The target was a CHRD domain-containing protein from Bacillus, or possibly a single domain of it. The binding site lay along a stretch of beta strands and their connecting loops, and the binder was a 73-residue minibinder.

Target sequence: MFFSNLCGVEEVPAVETMARGKAYFVLSQDNRSLEFKLRLYALDQVTMGHLHLGPKGTNGPVVGFLFGPIEKPISIEYAIFTGEITQANLAGSLAGHSLRDLVNEINVENIYINVRTVQHPSGEIRGQLSSCCC

Starting binder: QVYDFNIYIELQADGKHRVRLKRRGDPEPQDVELRKSEEDPDRVLANFRGYTFIFRISGRNLTLVSVEPTPSQ

Predicted complex (target, then binder):
């Protein structure tokens, strides 16, 4: 299982916001998809969520799509979005790569999630994905 | 805000999507029924509290596209 805690201070540059998120990723039993659940809190006019390649403190390219774009943005108090990433859905510098390549990048903390809003088009909340040590 | 919703989009074990919606102030989320769009085979719709929620289905993923006031008929 991979986990991320998303907040504004993790954006580059940092964003002042009360919005938060939690993300959970698990490799499917057949190893053909990375299944995810996003819990999102207090986002005004949310538009989209992505996986990006890059270490903490840097900005890197989109390599996966989690949700959106939401064409008519909405404001949410709380949301749960679920889905999956497959090899066919990898994008950018991971296009044509395997899910194992994505998992390897997660294991070295080189994958982050962010969630974008109308007010913050490059991202309002962000967090690195990492594996549970236990 | 006009858009104070809680939105729960979850893929069930049987491959069907469960969508629950809650407006600010409601005590509990409510299950909503999904229907296919007549105009776009990749879209599904739900009505809730005078709004039409529009989703895109792609493979096993169901994602929100927009929330629009439901036209009166």
């Amino acid at each position: 299982m991979f986990f991320s805690n998303l907040c504004g201070v993790e954006e580059v540059p940092a964003v002042e916001t009360m919005a938060r998120g939690k993300a959970y990723f698990v490799l499917s039993q057949d190893n053909r998809s990375l299944e995810f659940k996003l819990r999102l809190y207090a986002l005004d006019q949310v538009t989209m969520g992505h996986l990006h390649l890059g270490p903490k403190g840097t900005n890197g390219p989109v390599v996966g799509f989690l949700f959106g774009p939401i064409e008519k943005p909405i404001s949410i108090e709380y949301a749960i979005f679920t889905g999956e990433i497959t090899q066919a859905n990898l994008a950018g510098s991971l296009a044509g790569h395997s899910l194992r390549d994505l998992v390897n990048e997660i294991n070295v903390e080189n994958i982050y999630i962010n969630v974008r809003t109308v007010q913050h088009p490059s991202g309002e909340i962000r967090g690195q994905l990492s594996s549970c040590c236990c | 805000q006009v858009y104070d919703f809680n939105i729960y989009i979850e893929l069930q074990a049987d491959g069907k999507h469960r969508v629950r919606l809650k407006r600010r102030g409601d005590p509990e989320p409510q299950d909503v029924e999904l229907r296919k769009s007549e105009e776009d085979p990749d879209r599904v719709l739900a009505n809730f509290r005078g709004y039409t929620f529009i989703f895109r289905i792609s493979g096993r993923n169901l994602t929100l596209v927009s929330v629009e006031p439901t036209p009166s008929q």

In the starting model, the binder's first strand paired with the target's backbone between Glu77 and Thr82, while its fifth strand lay against target Phe67, Glu71, Lys72 and Ile74. All structures and effects on binding described here were computed, not measured. Each mutant was built on the best design so far, called the template, and compared with it.

## Positions 8, 64 and 66

The first mutant had tryptophan in place of Tyr8, methionine in place of Leu64 and glycine in place of Ser66. The predicted outcome was a loss of affinity. Trp8 covered target Tyr78 and Ile80 as tyrosine had, but Met64 shifted from target Ile74 to Ile70, and Gly66 largely gave up serine's contact with target Lys72. Glycine may also have made the strand more flexible.

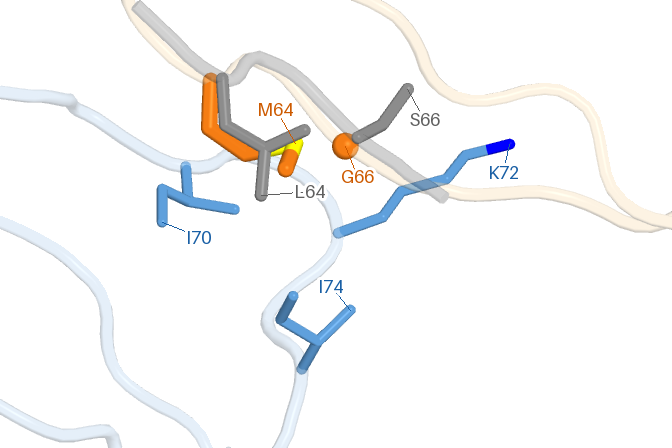
Methionine in place of Leu64 and glycine in place of Ser66, with old side chains gray, new ones orange and target Ile70, Lys72 and Ile74 blue. Only one of the repeated predictions is pictured each time, with dashes for its possible hydrogen bonds; the text goes by what most predictions agree on, which may be fewer bonds.

## Positions 7, 67 and 68

Next came alanine in place of Ile7, isoleucine in place of Val67 and glutamine in place of Glu68, and the resulting binder was predicted to be far looser than the template. No reliable bound structure emerged. Ile7 had rested against target Ile74 and Phe81, so alanine plausibly left a hydrophobic gap, though the other swaps may have contributed.

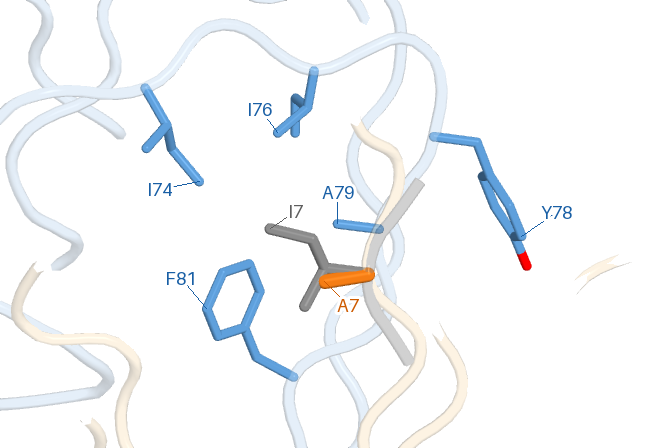
Alanine in place of Ile7, with target Ile74, Tyr78 and Phe81.

## Positions 60 and 63

With tyrosine in place of Arg60 and serine in place of Thr63, the computed result for binding was a loss relative to the template. Tyr60 still touched target Glu84 but could not form arginine's salt bridge. Ser63 traded packing against target Phe67 for a hydrogen bond to the backbone of Gly68. Either swap could have been responsible.

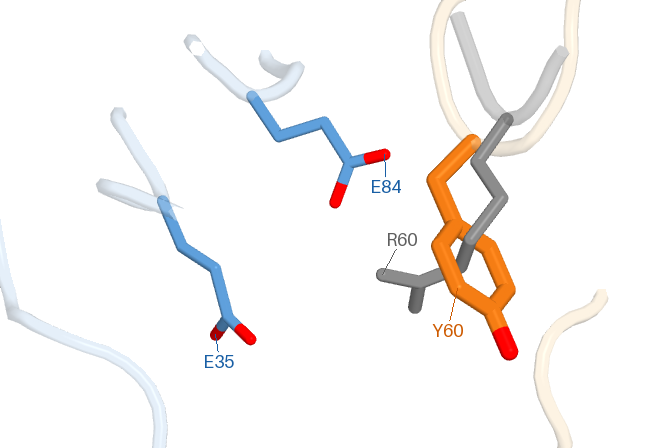
Tyrosine in place of Arg60, near target Glu35 and Glu84.

## Positions 3, 7 and 60

Putting isoleucine in place of Tyr3, tryptophan in place of Ile7 and lysine in place of Arg60 sharply reduced predicted engagement of the target. The binder could no longer be placed with confidence. Tryptophan may have been too bulky for the space beside target Ile74 and Phe81, but that swap was not tested alone.

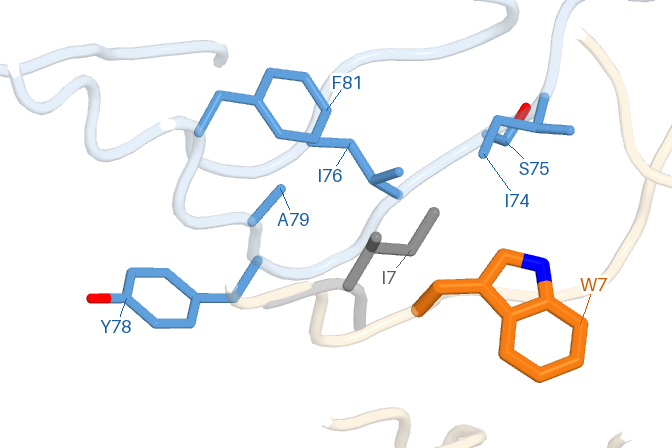
Tryptophan in place of Ile7, laid onto the template's pose beside target Ile74, Tyr78 and Phe81.

## Positions 11 and 63

The predicted affinity with alanine in place of Leu11 and asparagine in place of Thr63 exceeded the template's, and this mutant became the new template. Ala11 kept the backbone hydrogen bond to target Thr82, while Asn63 only grazed target Phe67. Elsewhere, binder Phe5 gained a backbone bond with target Ser75 and binder Asn61 settled against Gly83, although the Arg60 salt bridge to target Glu84 lapsed. The swapped residues' own contacts did not explain the gain.

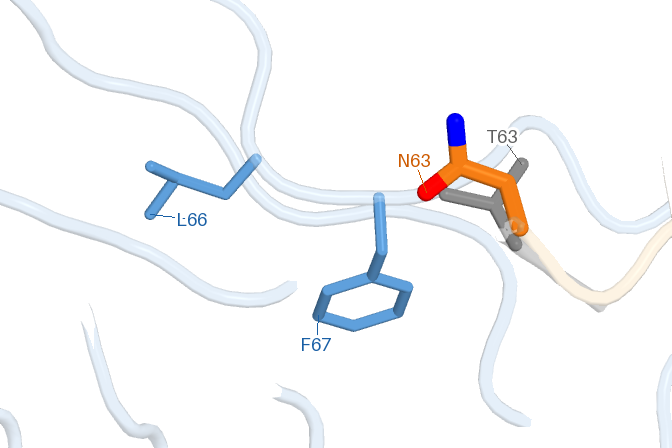
Asparagine in place of Thr63, beside target Leu66 and Phe67.

## Positions 4, 6 and 7

For arginine in place of Asp4, aspartate in place of Asn6 and valine in place of Ile7, the prediction was a gain of affinity, and all three were carried forward. Arg4 lost aspartate's hydrogen bonds to target Ser75. Asp6 bonded to the backbone of target Glu77 and Tyr78 despite the glutamate's like charge, and Val7 kept hold of target Phe81 but not Ile74.

Binder Tyr3 now paired with the backbone of target Ser75 and binder Arg24 met Glu77, while binder Arg43 lost its salt bridge to Glu71. Better seating of the first strand may have outweighed the losses.

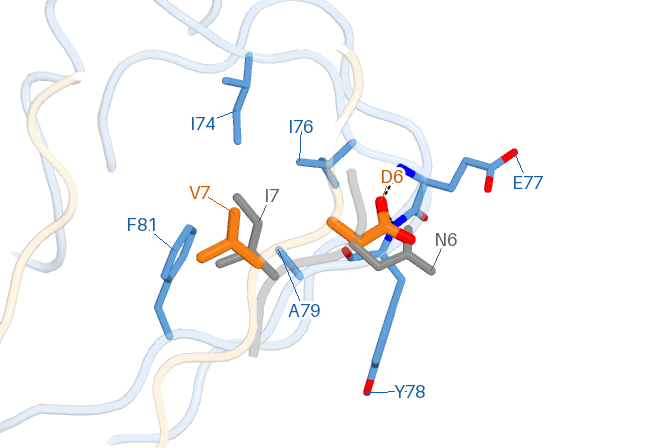
Valine in place of Ile7 and aspartate in place of Asn6, with target Ile74, Glu77, Tyr78 and Phe81.

## Positions 7 and 10

Serine in place of Val7 and arginine in place of Glu10 gave a binder expected to be far looser than the template. Val7 had packed against target Phe81 and Glu10 against Ile80, but the mutant had no dependable pose to compare. A small polar serine facing a hydrophobic patch was a likely liability, and the charge reversal may have added to it.

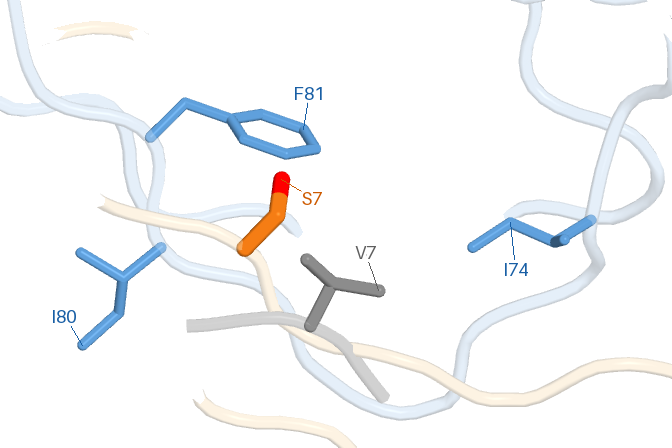
Serine in place of Val7, laid onto the template's pose with target Ile74, Ile80 and Phe81.

## Positions 24 and 68

Binding was next modelled with tyrosine in place of Arg24 and phenylalanine in place of Glu68, and the result was rough parity with the template, which was retained. Tyr24 leaned on target Glu77 without arginine's salt bridge, suggesting that this charge pair was dispensable. Position 68 made no lasting contact with the target in either form.

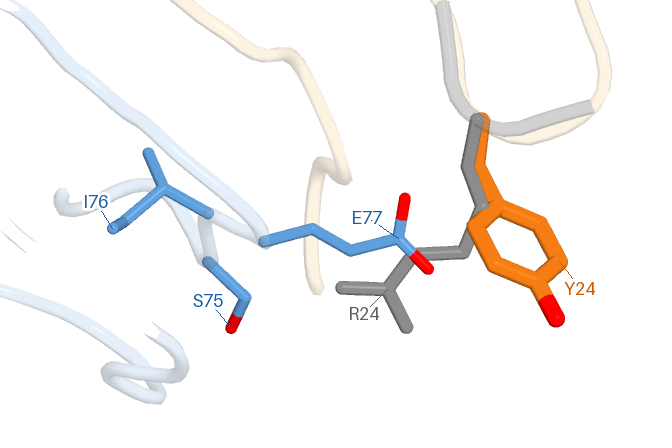
Tyrosine in place of Arg24, near target Ser75, Ile76 and Glu77.

## Positions 61 and 64

The effect of glutamate in place of Asn61 and glycine in place of Leu64 was a large drop in predicted engagement, with no trustworthy pose. Asn61 had sat against target Gly83 and bonded to the backbone of Glu84, while Leu64 had covered target Ile70 and Ile74. Repulsion from Glu84 and the loss of leucine's hydrophobic packing were both plausible causes.

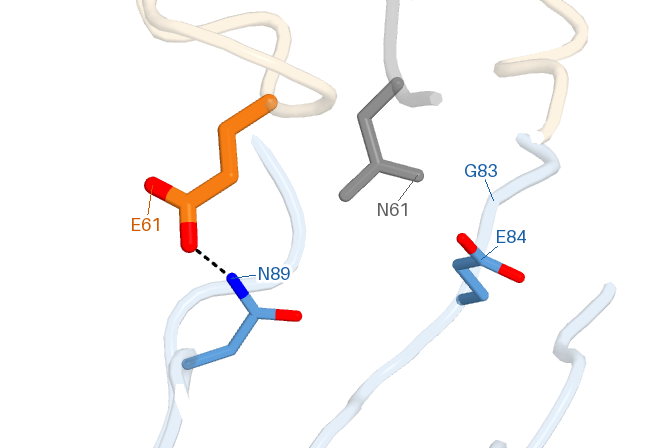
Glutamate in place of Asn61, with target Gly83, Glu84 and Asn89.

## Positions 65 and 66

The computed affinity conferred by alanine in place of Val65 and asparagine in place of Ser66 surpassed the template's, so both swaps were adopted. Ala65 gave up packing against target Glu71 but kept its backbone pairing there. Where serine had only brushed target Lys72, Asn66 bonded to that residue's backbone, and it also packed against and hydrogen-bonded to Glu71. The longer amide seemed the likelier source of the gain, though binder Val7 also reached target Ile74 as Val67 let go of it.

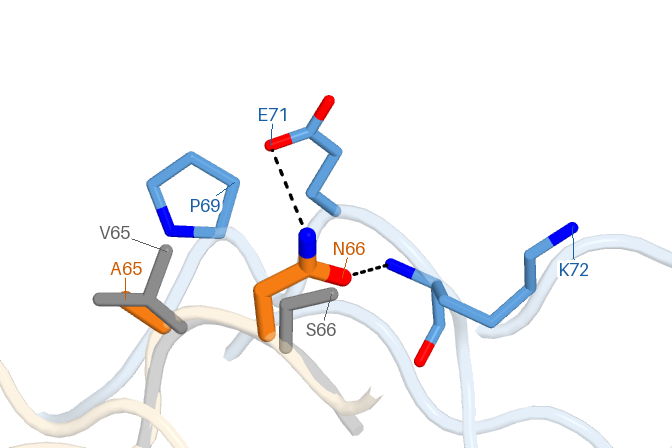
Alanine in place of Val65 and asparagine in place of Ser66, beside target Pro69, Glu71 and Lys72.

## Positions 3, 29 and 65

This mutant carried aspartate in place of Tyr3, leucine in place of Pro29 and isoleucine in place of Ala65. The predicted outcome was lower affinity. Asp3 lost tyrosine's packing against target Lys72 and its backbone pairing with Ser75. Ile65 kept the backbone bond to target Glu71, and position 29 stayed out of the interface. That pointed toward position 3, with new contacts from binder Arg4, including a salt bridge to target Asp44, apparently unable to compensate.

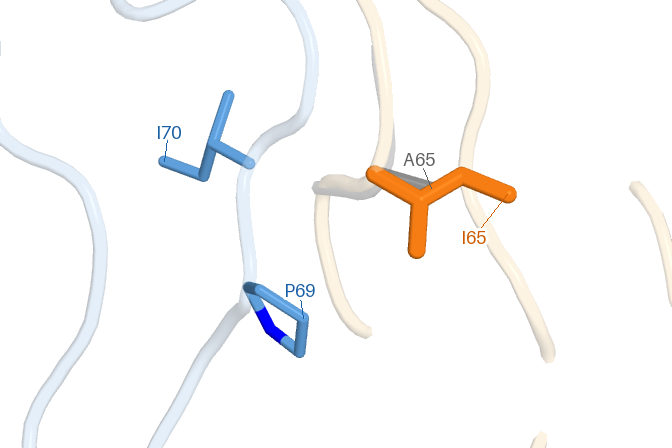
Isoleucine in place of Ala65, near target Pro69 and Ile70.

## Positions 4 and 60

With aspartate in place of Arg4 and glycine in place of Arg60, the binder was predicted to hold the target far more loosely than the template did. Position 4 only skimmed target Ser75 either way. Arg60 had by now regained its salt bridge to target Glu84, and glycine removed both that and the packing there. This was the more visible loss, though both swaps also made the binder more negative against an acidic site.

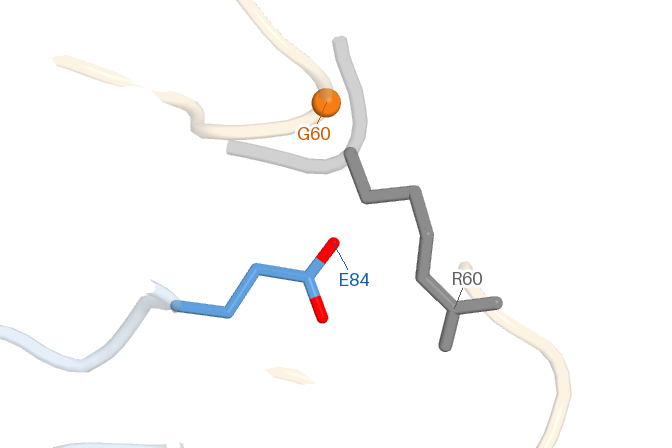
Glycine in place of Arg60, opposite target Glu84.

## Positions 4 and 6

For tyrosine in place of Arg4 and asparagine in place of Asp6, computed binding came out about level with the template, and neither swap was kept. Tyr4 packed against target Ser75, and Asn6 replaced the like-charge encounter with target Glu77 with a hydrogen bond. Binder Lys22 also gained a salt bridge to Glu77. The contacts did not explain why this seemingly kinder chemistry brought no gain.

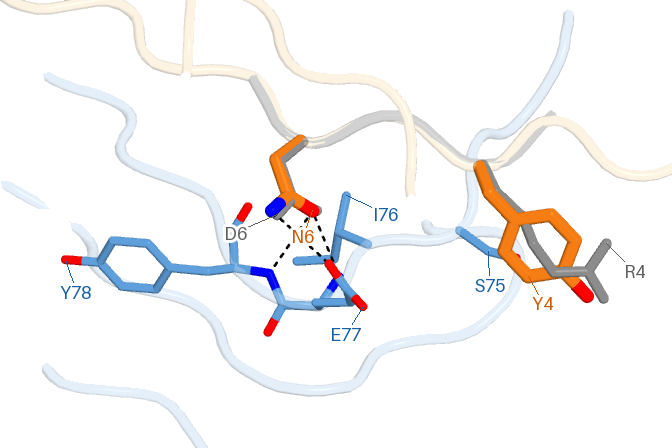
Asparagine in place of Asp6 and tyrosine in place of Arg4, along target Ser75 to Tyr78.

## Positions 9 and 60

Valine in place of Ile9 and lysine in place of Arg60 left predicted engagement comparable to the template, which stayed unchanged. Val9 preserved the backbone bonds to target Ile80 and Thr82 and the packing against Phe81. Lys60 lay against target Glu84 without a salt bridge, hinting that a long, positive side chain was enough there.

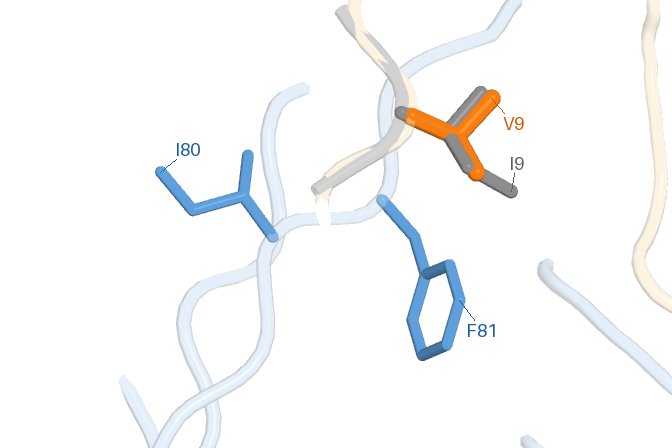
Valine in place of Ile9, with target Ile80 and Phe81.

## Positions 3 and 5

The modelled affinity with tryptophan in place of both Tyr3 and Phe5 trailed the template's. Trp5 added packing against target Ile74 and a backbone bond with Glu77. However, Trp3 lost tyrosine's hold on target Lys72 and Ser75, and binder Val7 came away from Ile74. The larger rings may have unsettled this end of the strand.

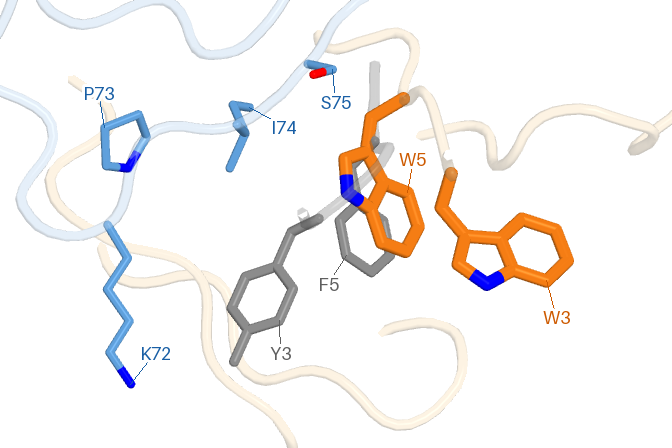
Tryptophan in place of Phe5 and Tyr3, beside target Lys72, Pro73, Ile74 and Ser75.

## Positions 4 and 5

For isoleucine in place of Arg4 and tyrosine in place of Phe5, the prediction was a loss of affinity. Both positions kept their previous contacts with target Ser75, so they offered no direct explanation. Indirect effects may have mattered: binder Val7 ceded target Ile74 to Val67, and binder Arg24 lost a hydrogen bond to the Ser75 backbone.

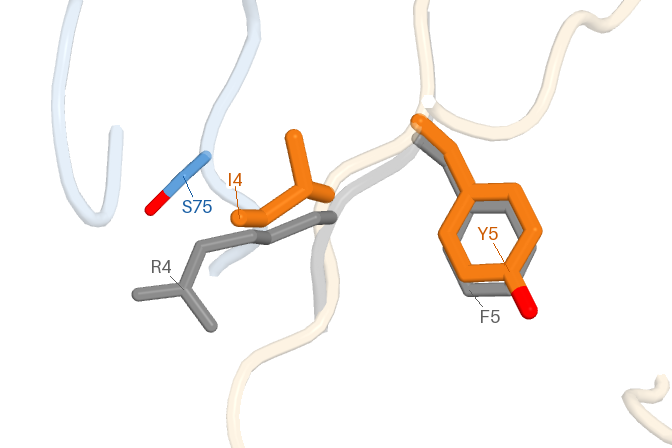
Tyrosine in place of Phe5 and isoleucine in place of Arg4, near target Ser75.

## Positions 4, 10 and 61

Phenylalanine in place of Arg4, asparagine in place of Glu10 and methionine in place of Asn61 produced a binder predicted to be much looser than the template, with no convincing bound arrangement. Methionine lacked the amide that had bonded to the backbone of target Glu84, and the shorter Asn10 may have lost contact with target Ile80. The individual effects could not be separated.

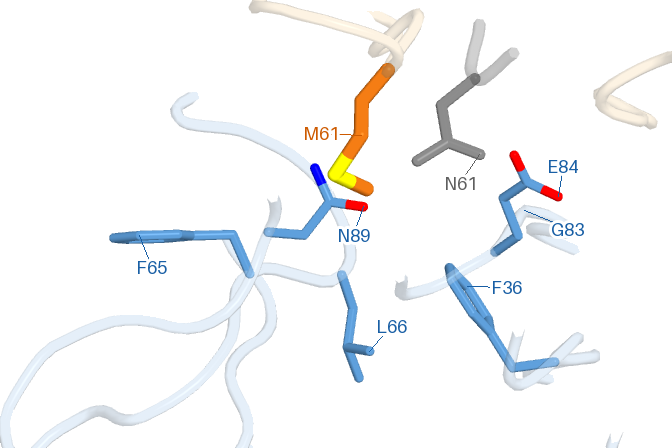
Methionine in place of Asn61, with target residues including Gly83, Glu84 and Asn89.

## The best design and its lessons

The best design was the mutant that introduced Ala65 and Asn66, on top of the earlier Arg4, Asp6, Val7, Ala11 and Asn63. It was predicted to bind far better than the starting design, with a confidently modelled interface.

Final binder: QVYRFDVYIEAQADGKHRVRLKRRGDPEPQDVELRKSEEDPDRVLANFRGYTFIFRISGRNLNLANVEPTPSQ

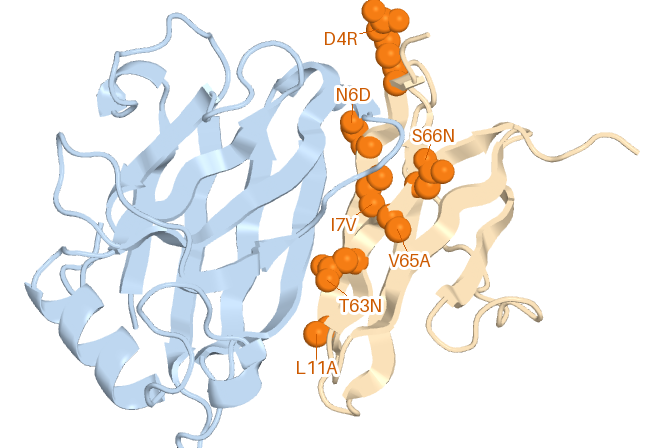
The final complex, with the target pale blue, the binder pale orange and side chains that differ from the start as orange spheres.

The predictions favored a binder whose first strand paired with the target's backbone at Ser75, Ile80 and Thr82. Along that strand, they favored valine or isoleucine at binder positions 7 and 9 against target Phe81, and tyrosine at position 3 against target Lys72, while binder Tyr8 and Glu10 covered Ile80. Near target Glu84, they preferred a long, positive side chain at binder position 60 and asparagine at 61. Along the target's Ile70 to Lys72 loop, the favored combination was leucine at 64, a backbone bond from 65, for which alanine sufficed, and a hydrogen-bonding asparagine at 66.

The predictions disfavored mutants with a tiny, polar or very bulky residue at position 7, glycine at 60, 64 or 66, or replacements for Tyr3, Phe5, Glu10 or Asn61. Because every mutant combined several swaps, each of these single-position preferences remained an inference.